The target is a sulfurtransferase TusA family protein from Candidatus Acidulodesulfobacterales.

Target sequence: MAEEKDLENEKPDEILDVVGEVCPNTELMAEKKLSKMKVGQVLEVYTDHEAAIENSFPSMLNKLKYPYYVIKTGPRKYTLKIRKTS

Starting antibody Fv, numbered sequentially along its heavy (H:) and light (L:) chains: VH: EVQLVESGGGLVKPGGSLRLSCAASGFTFSSSEINWVRQAPGKGLEWVGRIGSKSSGSPTDYAAPVKGRFTISRDDSKNTLYLQMNSLKSEDTAVYYCTTLLYDTDGLRPFDYWGQGTLVTVSS VL: QSVLTQPPSVSGAPGQRVTISCTGSSSNIEAYDVVYWYQQLPGTAPKLIIYGDNRRLSGVPDRFSASKSGPSASLAITGLQAEDEADYYCQSYDESLDDEMVFGTGTKVTVL

Folding the sequences together gives this model.
Amino acid sequence: MAEEKDLENEKPDEILDVVGEVCPNTELMAEKKLSKMKVGQVLEVYTDHEAAIENSFPSMLNKLKYPYYVIKTGPRKYTLKIRKTS
Amino acid sequence: EVQLVESGGGLVKPGGSLRLSCAASGFTFSSSEINWVRQAPGKGLEWVGRIGSKSSGSPTDYAAPVKGRFTISRDDSKNTLYLQMNSLKSEDTAVYYCTTLLYDTDGLRPFDYWGQGTLVTVSS
Amino acid sequence: QSVLTQPPSVSGAPGQRVTISCTGSSSNIEAYDVVYWYQQLPGTAPKLIIYGDNRRLSGVPDRFSASKSGPSASLAITGLQAEDEADYYCQSYDESLDDEMVFGTGTKVTVL
């Protein structure tokens, strides 16, 4: 898993709110957003879906080789930071 | 415009019951986690409980002092949150707020929203 | 039952820096990645102003900052102004209590 701690406080270039969504929609919406972003940019994603944080996002981002960092902001509250590197 | 409006507060004797409502508008209610927070007059904030989003199965959690006496529910068709309070005690006297944290797609940061509060007084 | 400890009050002259401590434990502040800070002006509902390390909500000036270390957190206000006079609460969750939300005891900030 490619986590990058420096992402935690980096200002995002784009935001995606997928609170209330479930897999596979969570990671598919993020992948679509990332495909339209420029290399080097940071996407900040909000989700309440634990399965997406535990499985779907890591799986997708590891295949893309995009660094990411997960912040648990509370119970069922997650902020995911992703750097588009390619 | 996002709004939360509490209602149903009033004076009740110990052992009595009240039902509070929180009417919501301006956001997708079913996708939200909503919390009840209370504040006794001249005192600090105290969490009462929460109900999660519909996609999470609407799970409820309660603070220890109210567990077993209070029940949180949501009616997504009416965009309304409820707090059923039973076996009320004098220490339940407080202003009760409903509150949620929403993400604004036009901004880079979330916003929290609170109702104006509704006063519950438990006194003999 | 779980509570985060804050000083009851702090004060400073206009332009000064004040800090508000928030002390918790291994089951709350230390167990979660972020601490939330609320401002409550007299006669109003609380308002979230900052969470985590300097994730300020819209309209909150950069003279407000926050940090946490281990079981403790801190809010700092630099360039203190009259409108900063309010009650401030920290907030975390407690994993030993099924992730209950827990608030601090509250701190009144007075501008001299």
């Amino acid at each position: 898993m490619a986590e990058e701690k420096d992402l935690e406080n980096e200002k995002p270039d784009e935001i995606l709110d997928v609170v209330g969504e479930v897999c596979p929609n969570t990671e598919l919406m993020a992948e679509k957003k990332l495909s339209k972003m420029k290399v080097g940019q940071v996407l900040e994603v909000y989700t309440d879906h634990e399965a997406a944080i535990e499985n779907s996002f890591p799986s997708m981002l590891n295949k893309l080789k995009y660094p990411y960092y997960v912040i648990k902001t509370g119970p069922r509250k997650y902020t995911l930071k992703i750097r588009k590197t390619s | 415009e996002v709004q939360l409006v509490e209602s149903g507060g009033g004076l009740v004797k110990p052992g009595g019951s009240l039902r509070l409502s929180c009417a919501a508008s301006g956001f997708t209610f079913s996708s939200s986690e909503i919390n009840w927070v209370r504040q006794a007059p001249g005192k600090g904030l105290e969490w009462v409980g929460r109900i999660g989003s519909k996609s999470s199965g609407s799970p409820t959690d309660y603070a220890a002092p109210v567990k077993g006496r209070f029940t949180i529910s949501r009616d997504d068709s009416k965009n309304t949150l409820y707090l059923q309070m039973n076996s009320l005690k004098s220490e339940d006297t407080a202003v009760y707020y409903c509150t949620t944290l929403l993400y604004d797609t036009d901004g880079l940061r979330p916003f929290d929203y609170w109702g104006q509060g509704t006063l519950v007084t438990v006194s003999s | 039952q779980s509570v985060l400890t804050q000083p009851p009050s702090v004060s400073g002259a206009p332009g000064q820096r004040v800090t508000i401590s928030c002390t918790g434990s291994s089951s709350n502040i230390e167990a979660y990645d972020v601490v939330y800070w609320y401002q409550q002006l007299p006669g109003t509902a609380p308002k979230l102003i900052i969470y985590g390390d300097n994730r300020r909500l819209s309209g909150v000036p950069d003279r407000f900052s926050a940090s946490k270390s281990g079981p403790s957190a801190s809010l700092a206000i630099t360039g203190l102004q009259a409108e900063d006079e309010a009650d401030y609460y920290c907030q975390s969750y407690d994993e030993s209590l099924d992730d209950e939300m827990v608030f601090g005891t509250g701190t009144k900030v007075t501008v001299l």

All structures and binding effects here are computed, and only experiments could confirm them.

The first mutant changes S to L at position H:31, which grazes the target's V19 and G20, and Y to P at position L:93, which rests on its G74 and P75. The pair is predicted to destabilize the complex, so the starting design remains the parent. No reliable pose emerges. Losing the aromatic ring is a plausible cause, but the edits cannot be separated.

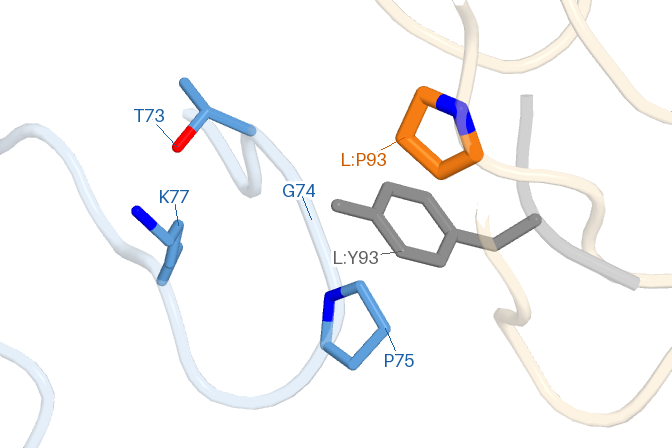
Y to P at L:93 near the target's T73, G74, P75 and K77, with the old side chain gray, the new one orange and target residues blue. Only one of the repeated predictions is pictured each time, with dashes for its possible hydrogen bonds; the text counts only contacts that most of the models share.

The next mutant changes S to N at position H:31, beside the target's V19 and G20, and I to M at position H:34, which has no lasting target contact. Predicted affinity increases, and this becomes the parent. Neither position gains a contact, but H:P110 now meets the target's Y46, L:D53 hydrogen-bonds to N9, and H:D104 approaches the like-charged D17. The benefit may come from a small adjustment of the loops.

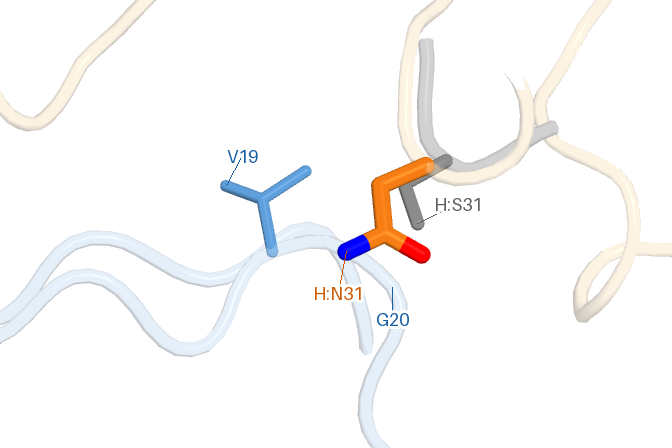
S to N at H:31, with the target's V19 and G20.

E to A at position L:100 replaces an acid that makes no steady contact with the target. The edit is predicted to stabilize the complex and is kept. The alanine makes no contact either, and H:S55 stops packing against the target's G20, so the contacts do not explain the gain.

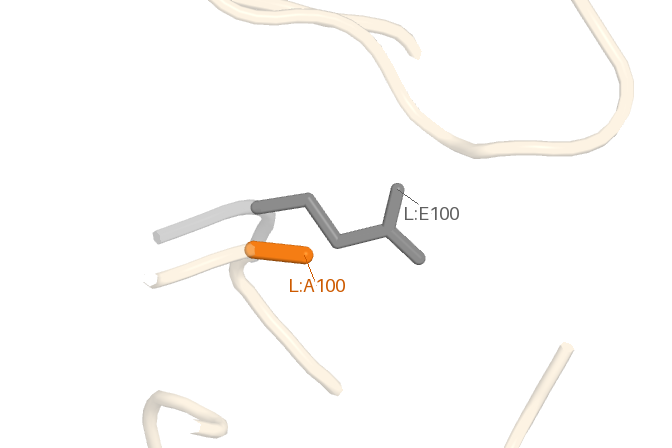
E to A at L:100, with no target residue close enough to draw.

Three edits come together: L to Y at position H:101, Y to R at position L:36, and Y to N at position L:93. On the target, H:L101 brushes K77, L:Y36 lies against T73 and hydrogen-bonds to its backbone, and L:Y93 covers G74 and P75. Predicted affinity decreases sharply, and the parent stays. The mutant has no dependable pose. Removing both tyrosines probably strips support from the T73 to P75 stretch, though the bulkier H:101 could also contribute.

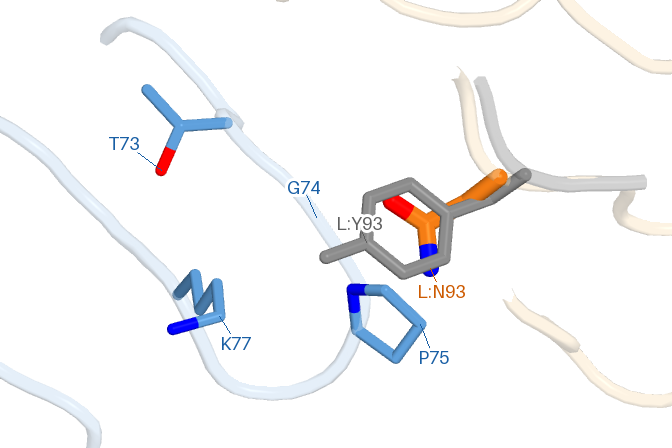
Y to N at L:93, laid onto the parent's pose beside the target's T73, G74, P75 and K77.

D to Y at position L:33 is paired with V to E at position L:34. The aspartate hydrogen-bonds to the backbone of the target's K72, and the valine sits against T73. This mutant is predicted to destabilize the complex and is dropped. It binds in a different modelled pose, with L:Y33 against T73 and G74. L:E34 touches T73 and K77, forming a backbone hydrogen bond with the former and a salt bridge with the latter. These contacts apparently fail to make up for leaving the original arrangement.

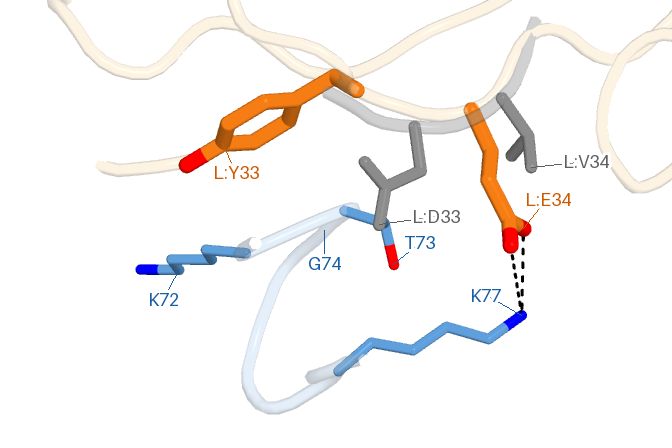
D to Y at L:33 and V to E at L:34, with the old binder laid onto the new pose near the target's K72, T73, G74 and K77.

F to K at position H:111 and E to K at position L:95 both alter residues with no persistent target contact. Together they increase predicted affinity and are carried forward. H:K111 stays off the target, L:K95 lies near the like-charged K72, and H:L108 gains contact with I15. That hydrophobic contact may help, as may a more positive binder facing the target's acidic residues, but neither lysine can be credited alone.

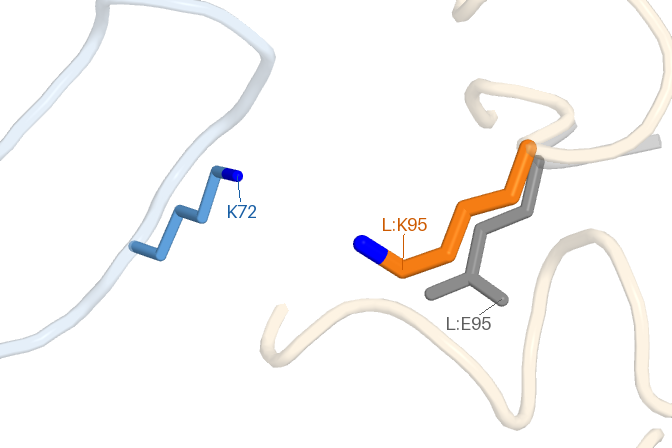
E to K at L:95, with the target's K72.

M to A at position L:101 shortens another side chain that does not engage the target. The complex is predicted to be more stable, and the mutant becomes the parent. The alanine adds no contact, and L:Y32 loses its contact with the target's G74. An indirect effect on the shape of CDR-L3 is possible.

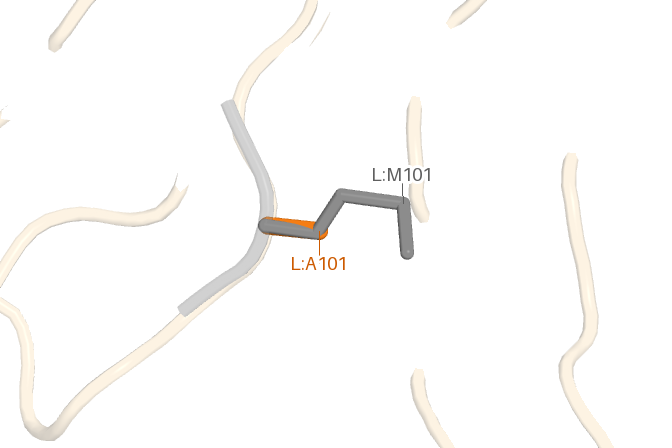
M to A at L:101, with no target residue within drawing range.

G to I at position H:107 edits a CDR-H3 residue that just reaches the target's I15. A large decrease in predicted affinity follows, and the glycine stays. No trustworthy pose is found. Although a hydrophobic partner for I15 looks attractive, the loop may be unable to accommodate a bulky, beta-branched side chain here.

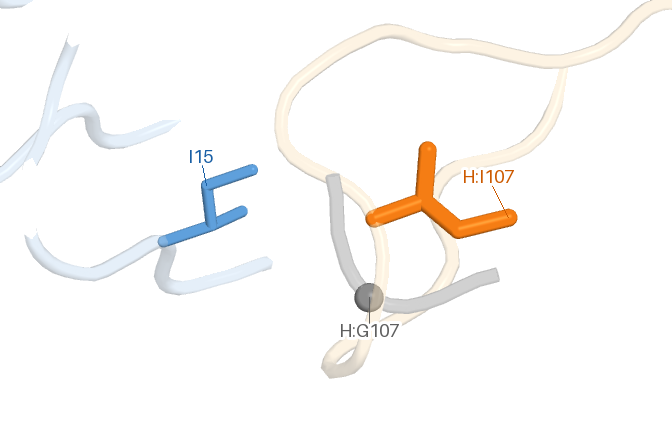
G to I at H:107, laid onto the parent's pose near the target's I15.

S to E at position H:53 replaces a hydroxyl side chain at a site that hydrogen-bonds to the target's D48. The edit is predicted to destabilize the complex strongly and is not kept. The glutamate puts negative charge beside D48, so repulsion likely takes the place of the hydrogen bond. H:N31 also loses contact with G20, while new contacts from L:Y32 to G74 and P75 and from L:D33 to K72 do not compensate.

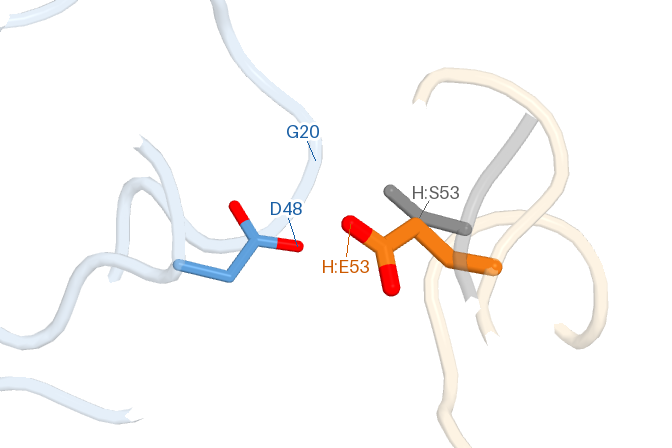
S to E at H:53, with the target's G20 and D48.

Another mutant combines S to H at position H:56, G to D at position H:107, and Y to F at position L:93. The old residues respectively skim the target's D48, skim I15, and lie over G74 and P75. Predicted affinity increases, and all three edits enter the parent. H:H56 nestles against G20, V22, D48 and H49, hydrogen-bonding to the last two. L:F93 keeps the tyrosine's contacts, H:D107 has no steady target contact, and H:R109 comes near the like-charged K11. The histidine is the most visible change, but this mutant alone cannot show which edit matters.

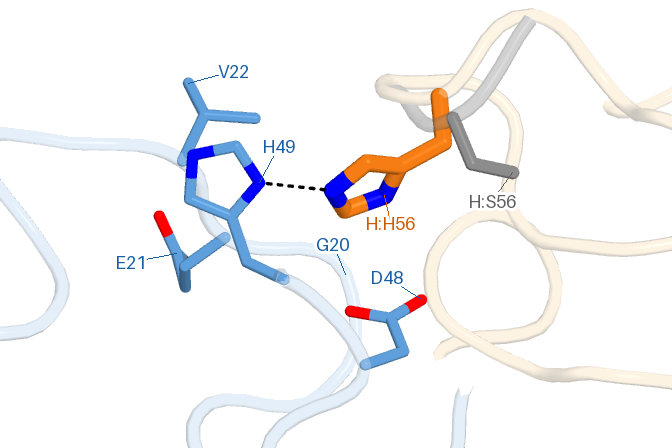
S to H at H:56, with the target's G20, E21, V22, D48 and H49.

D to G at position H:107 reverts only the aspartate, which sits clear of the target. Predicted affinity decreases, so the parent keeps H:D107. The glycine makes no steady contact either. Aspartate thus helps indirectly, perhaps by favoring a loop shape that glycine leaves too loose and isoleucine disrupts.

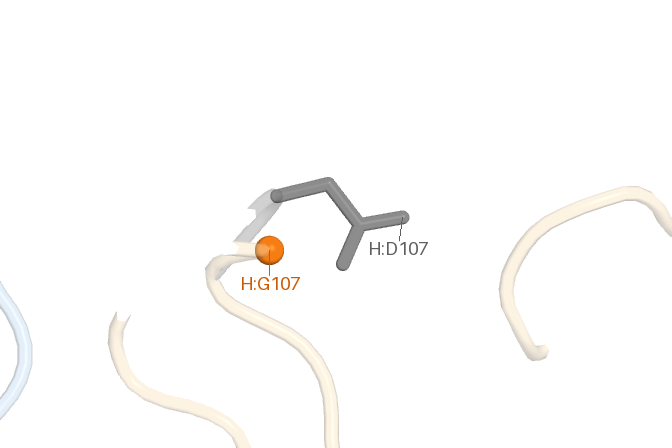
D to G at H:107, with no target residue near enough to show.

The next edits are P to T at position H:59, Y to W at position H:103, and D to E at position L:99. On the target, the proline contacts R76, the tyrosine spans D17, V19 and Y46, and the aspartate rests on P75. The combination is predicted to destabilize the complex greatly and is set aside. H:T59 scarcely reaches R76, H:W103 keeps D17 and Y46 but loses V19, and H:H56 loses its contacts with G20 and V22 and its hydrogen bond to H49. L:E99 keeps P75 and adds a salt bridge to K72, and H:T105 meets I15. The loosened heavy-chain fit probably outweighs these gains, though no single edit can be blamed.

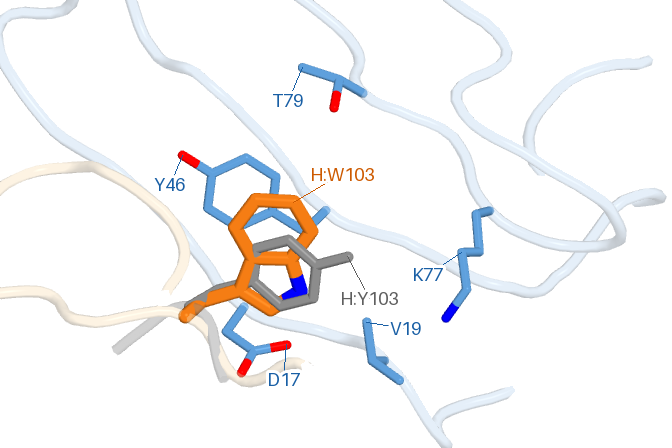
Y to W at H:103, with the target's D17, V19, Y46, K77 and T79.

H to S at position H:56 accompanies D to N at position L:33. The histidine engages the target's G20, V22, D48 and H49, while the aspartate by now only grazes K72. Predicted affinity is essentially unchanged, and the parent stands. H:S56 retains just a faint contact with D48, L:N33 has no steady contact, and L:Y36 no longer packs against T73. Unless the edits offset each other, the histidine contributes less than its contacts suggest.

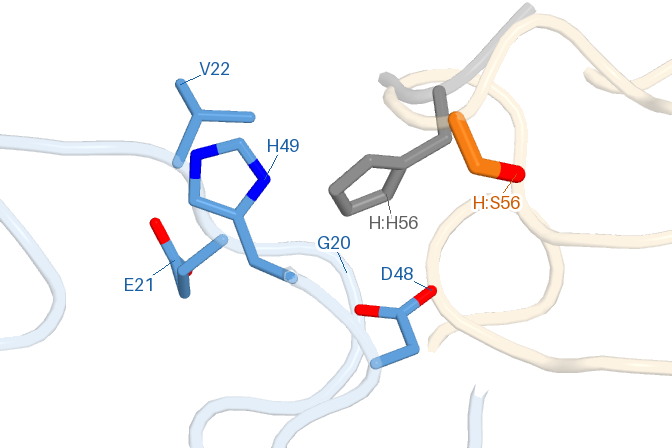
H to S at H:56, beside the target's G20, E21, V22, D48 and H49.

R to E at position L:55 reverses a charge that forms a salt bridge with the target's E44 while sitting near the like-charged K81. The reversal is predicted to destabilize the complex, so the arginine stays. L:E55 bridges to K81 instead, and H:H56 loses contact with G20 and V22. The E44 pairing appears to be the more valuable, perhaps because it helps seat the whole binder.

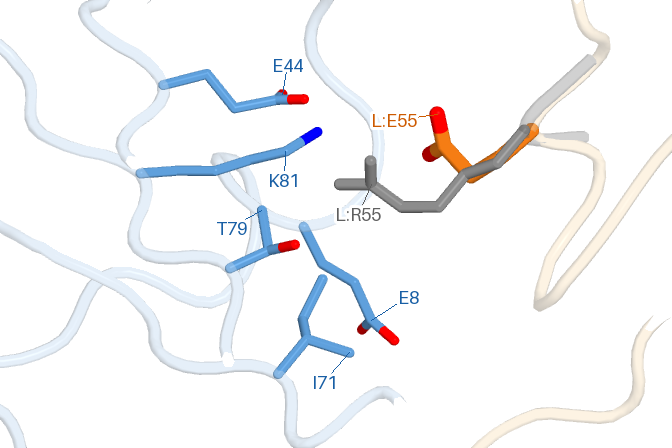
R to E at L:55, with the target's E8, E44, I71, T79 and K81.

H to S at position H:56 is now combined with F to Y at position L:93, reverting the histidine against the target's G20, V22, D48 and H49 and the ring over G74 and P75. Predicted affinity holds about level, and the parent is retained. The serine is only marginally in touch with D48, and the tyrosine keeps the phenylalanine's contacts. Of the three edits that arrived together, this mutant retains only H:D107, which points to the aspartate as the main source of their gain.

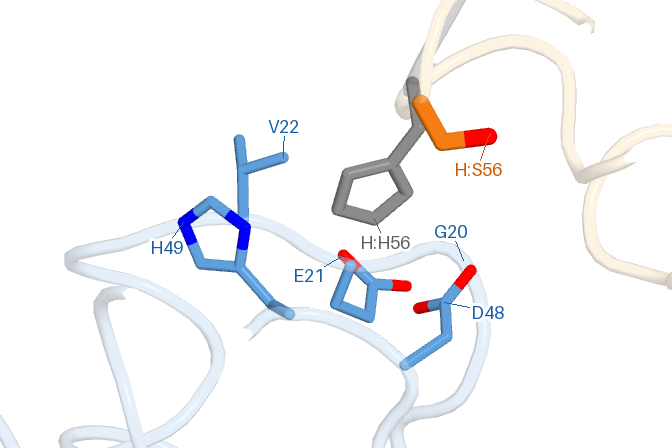
H to S at H:56, shown with the target's G20, E21, V22, D48 and H49.

The best design is the last parent, with a confidently modelled interface and far higher predicted affinity than the start. It carries the new residues H:N31, H:M34, H:H56, H:D107, H:K111, L:F93, L:K95, L:A100 and L:A101.

Final sequence: VH: EVQLVESGGGLVKPGGSLRLSCAASGFTFSNSEMNWVRQAPGKGLEWVGRIGSKSHGSPTDYAAPVKGRFTISRDDSKNTLYLQMNSLKSEDTAVYYCTTLLYDTDDLRPKDYWGQGTLVTVSS VL: QSVLTQPPSVSGAPGQRVTISCTGSSSNIEAYDVVYWYQQLPGTAPKLIIYGDNRRLSGVPDRFSASKSGPSASLAITGLQAEDEADYYCQSFDKSLDDAAVFGTGTKVTVL

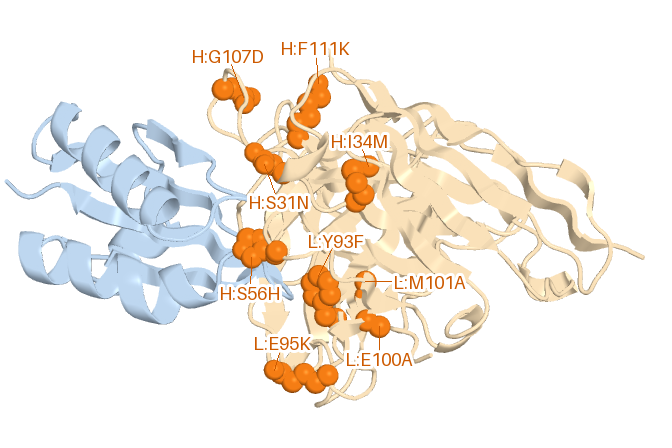
The whole final complex, with the target pale blue, the binder pale orange and side chains that differ from the start as orange spheres.

Against this target, the predictions most clearly favor a small hydrogen-bonding residue at H:53 facing D48, a positive side chain at L:55 facing E44, and aspartate at H:107. They also favor keeping L:V34 and L:Y36 on T73, either F or Y at L:93 over G74 and P75, H:Y103 across D17, V19 and Y46, and H:P59 on R76, although these were only changed in combination. The modelled salt bridges from H:E33 to K77 and from H:D61 to R76 complete the charge pairing but were not tested. Away from direct contact, alanine is favored at L:100 and L:101, while H:56 accepts histidine or serine. The predictions argue against an acid at H:53 or L:55, a bulky branched residue at H:107, and trading the established fit for a new salt bridge.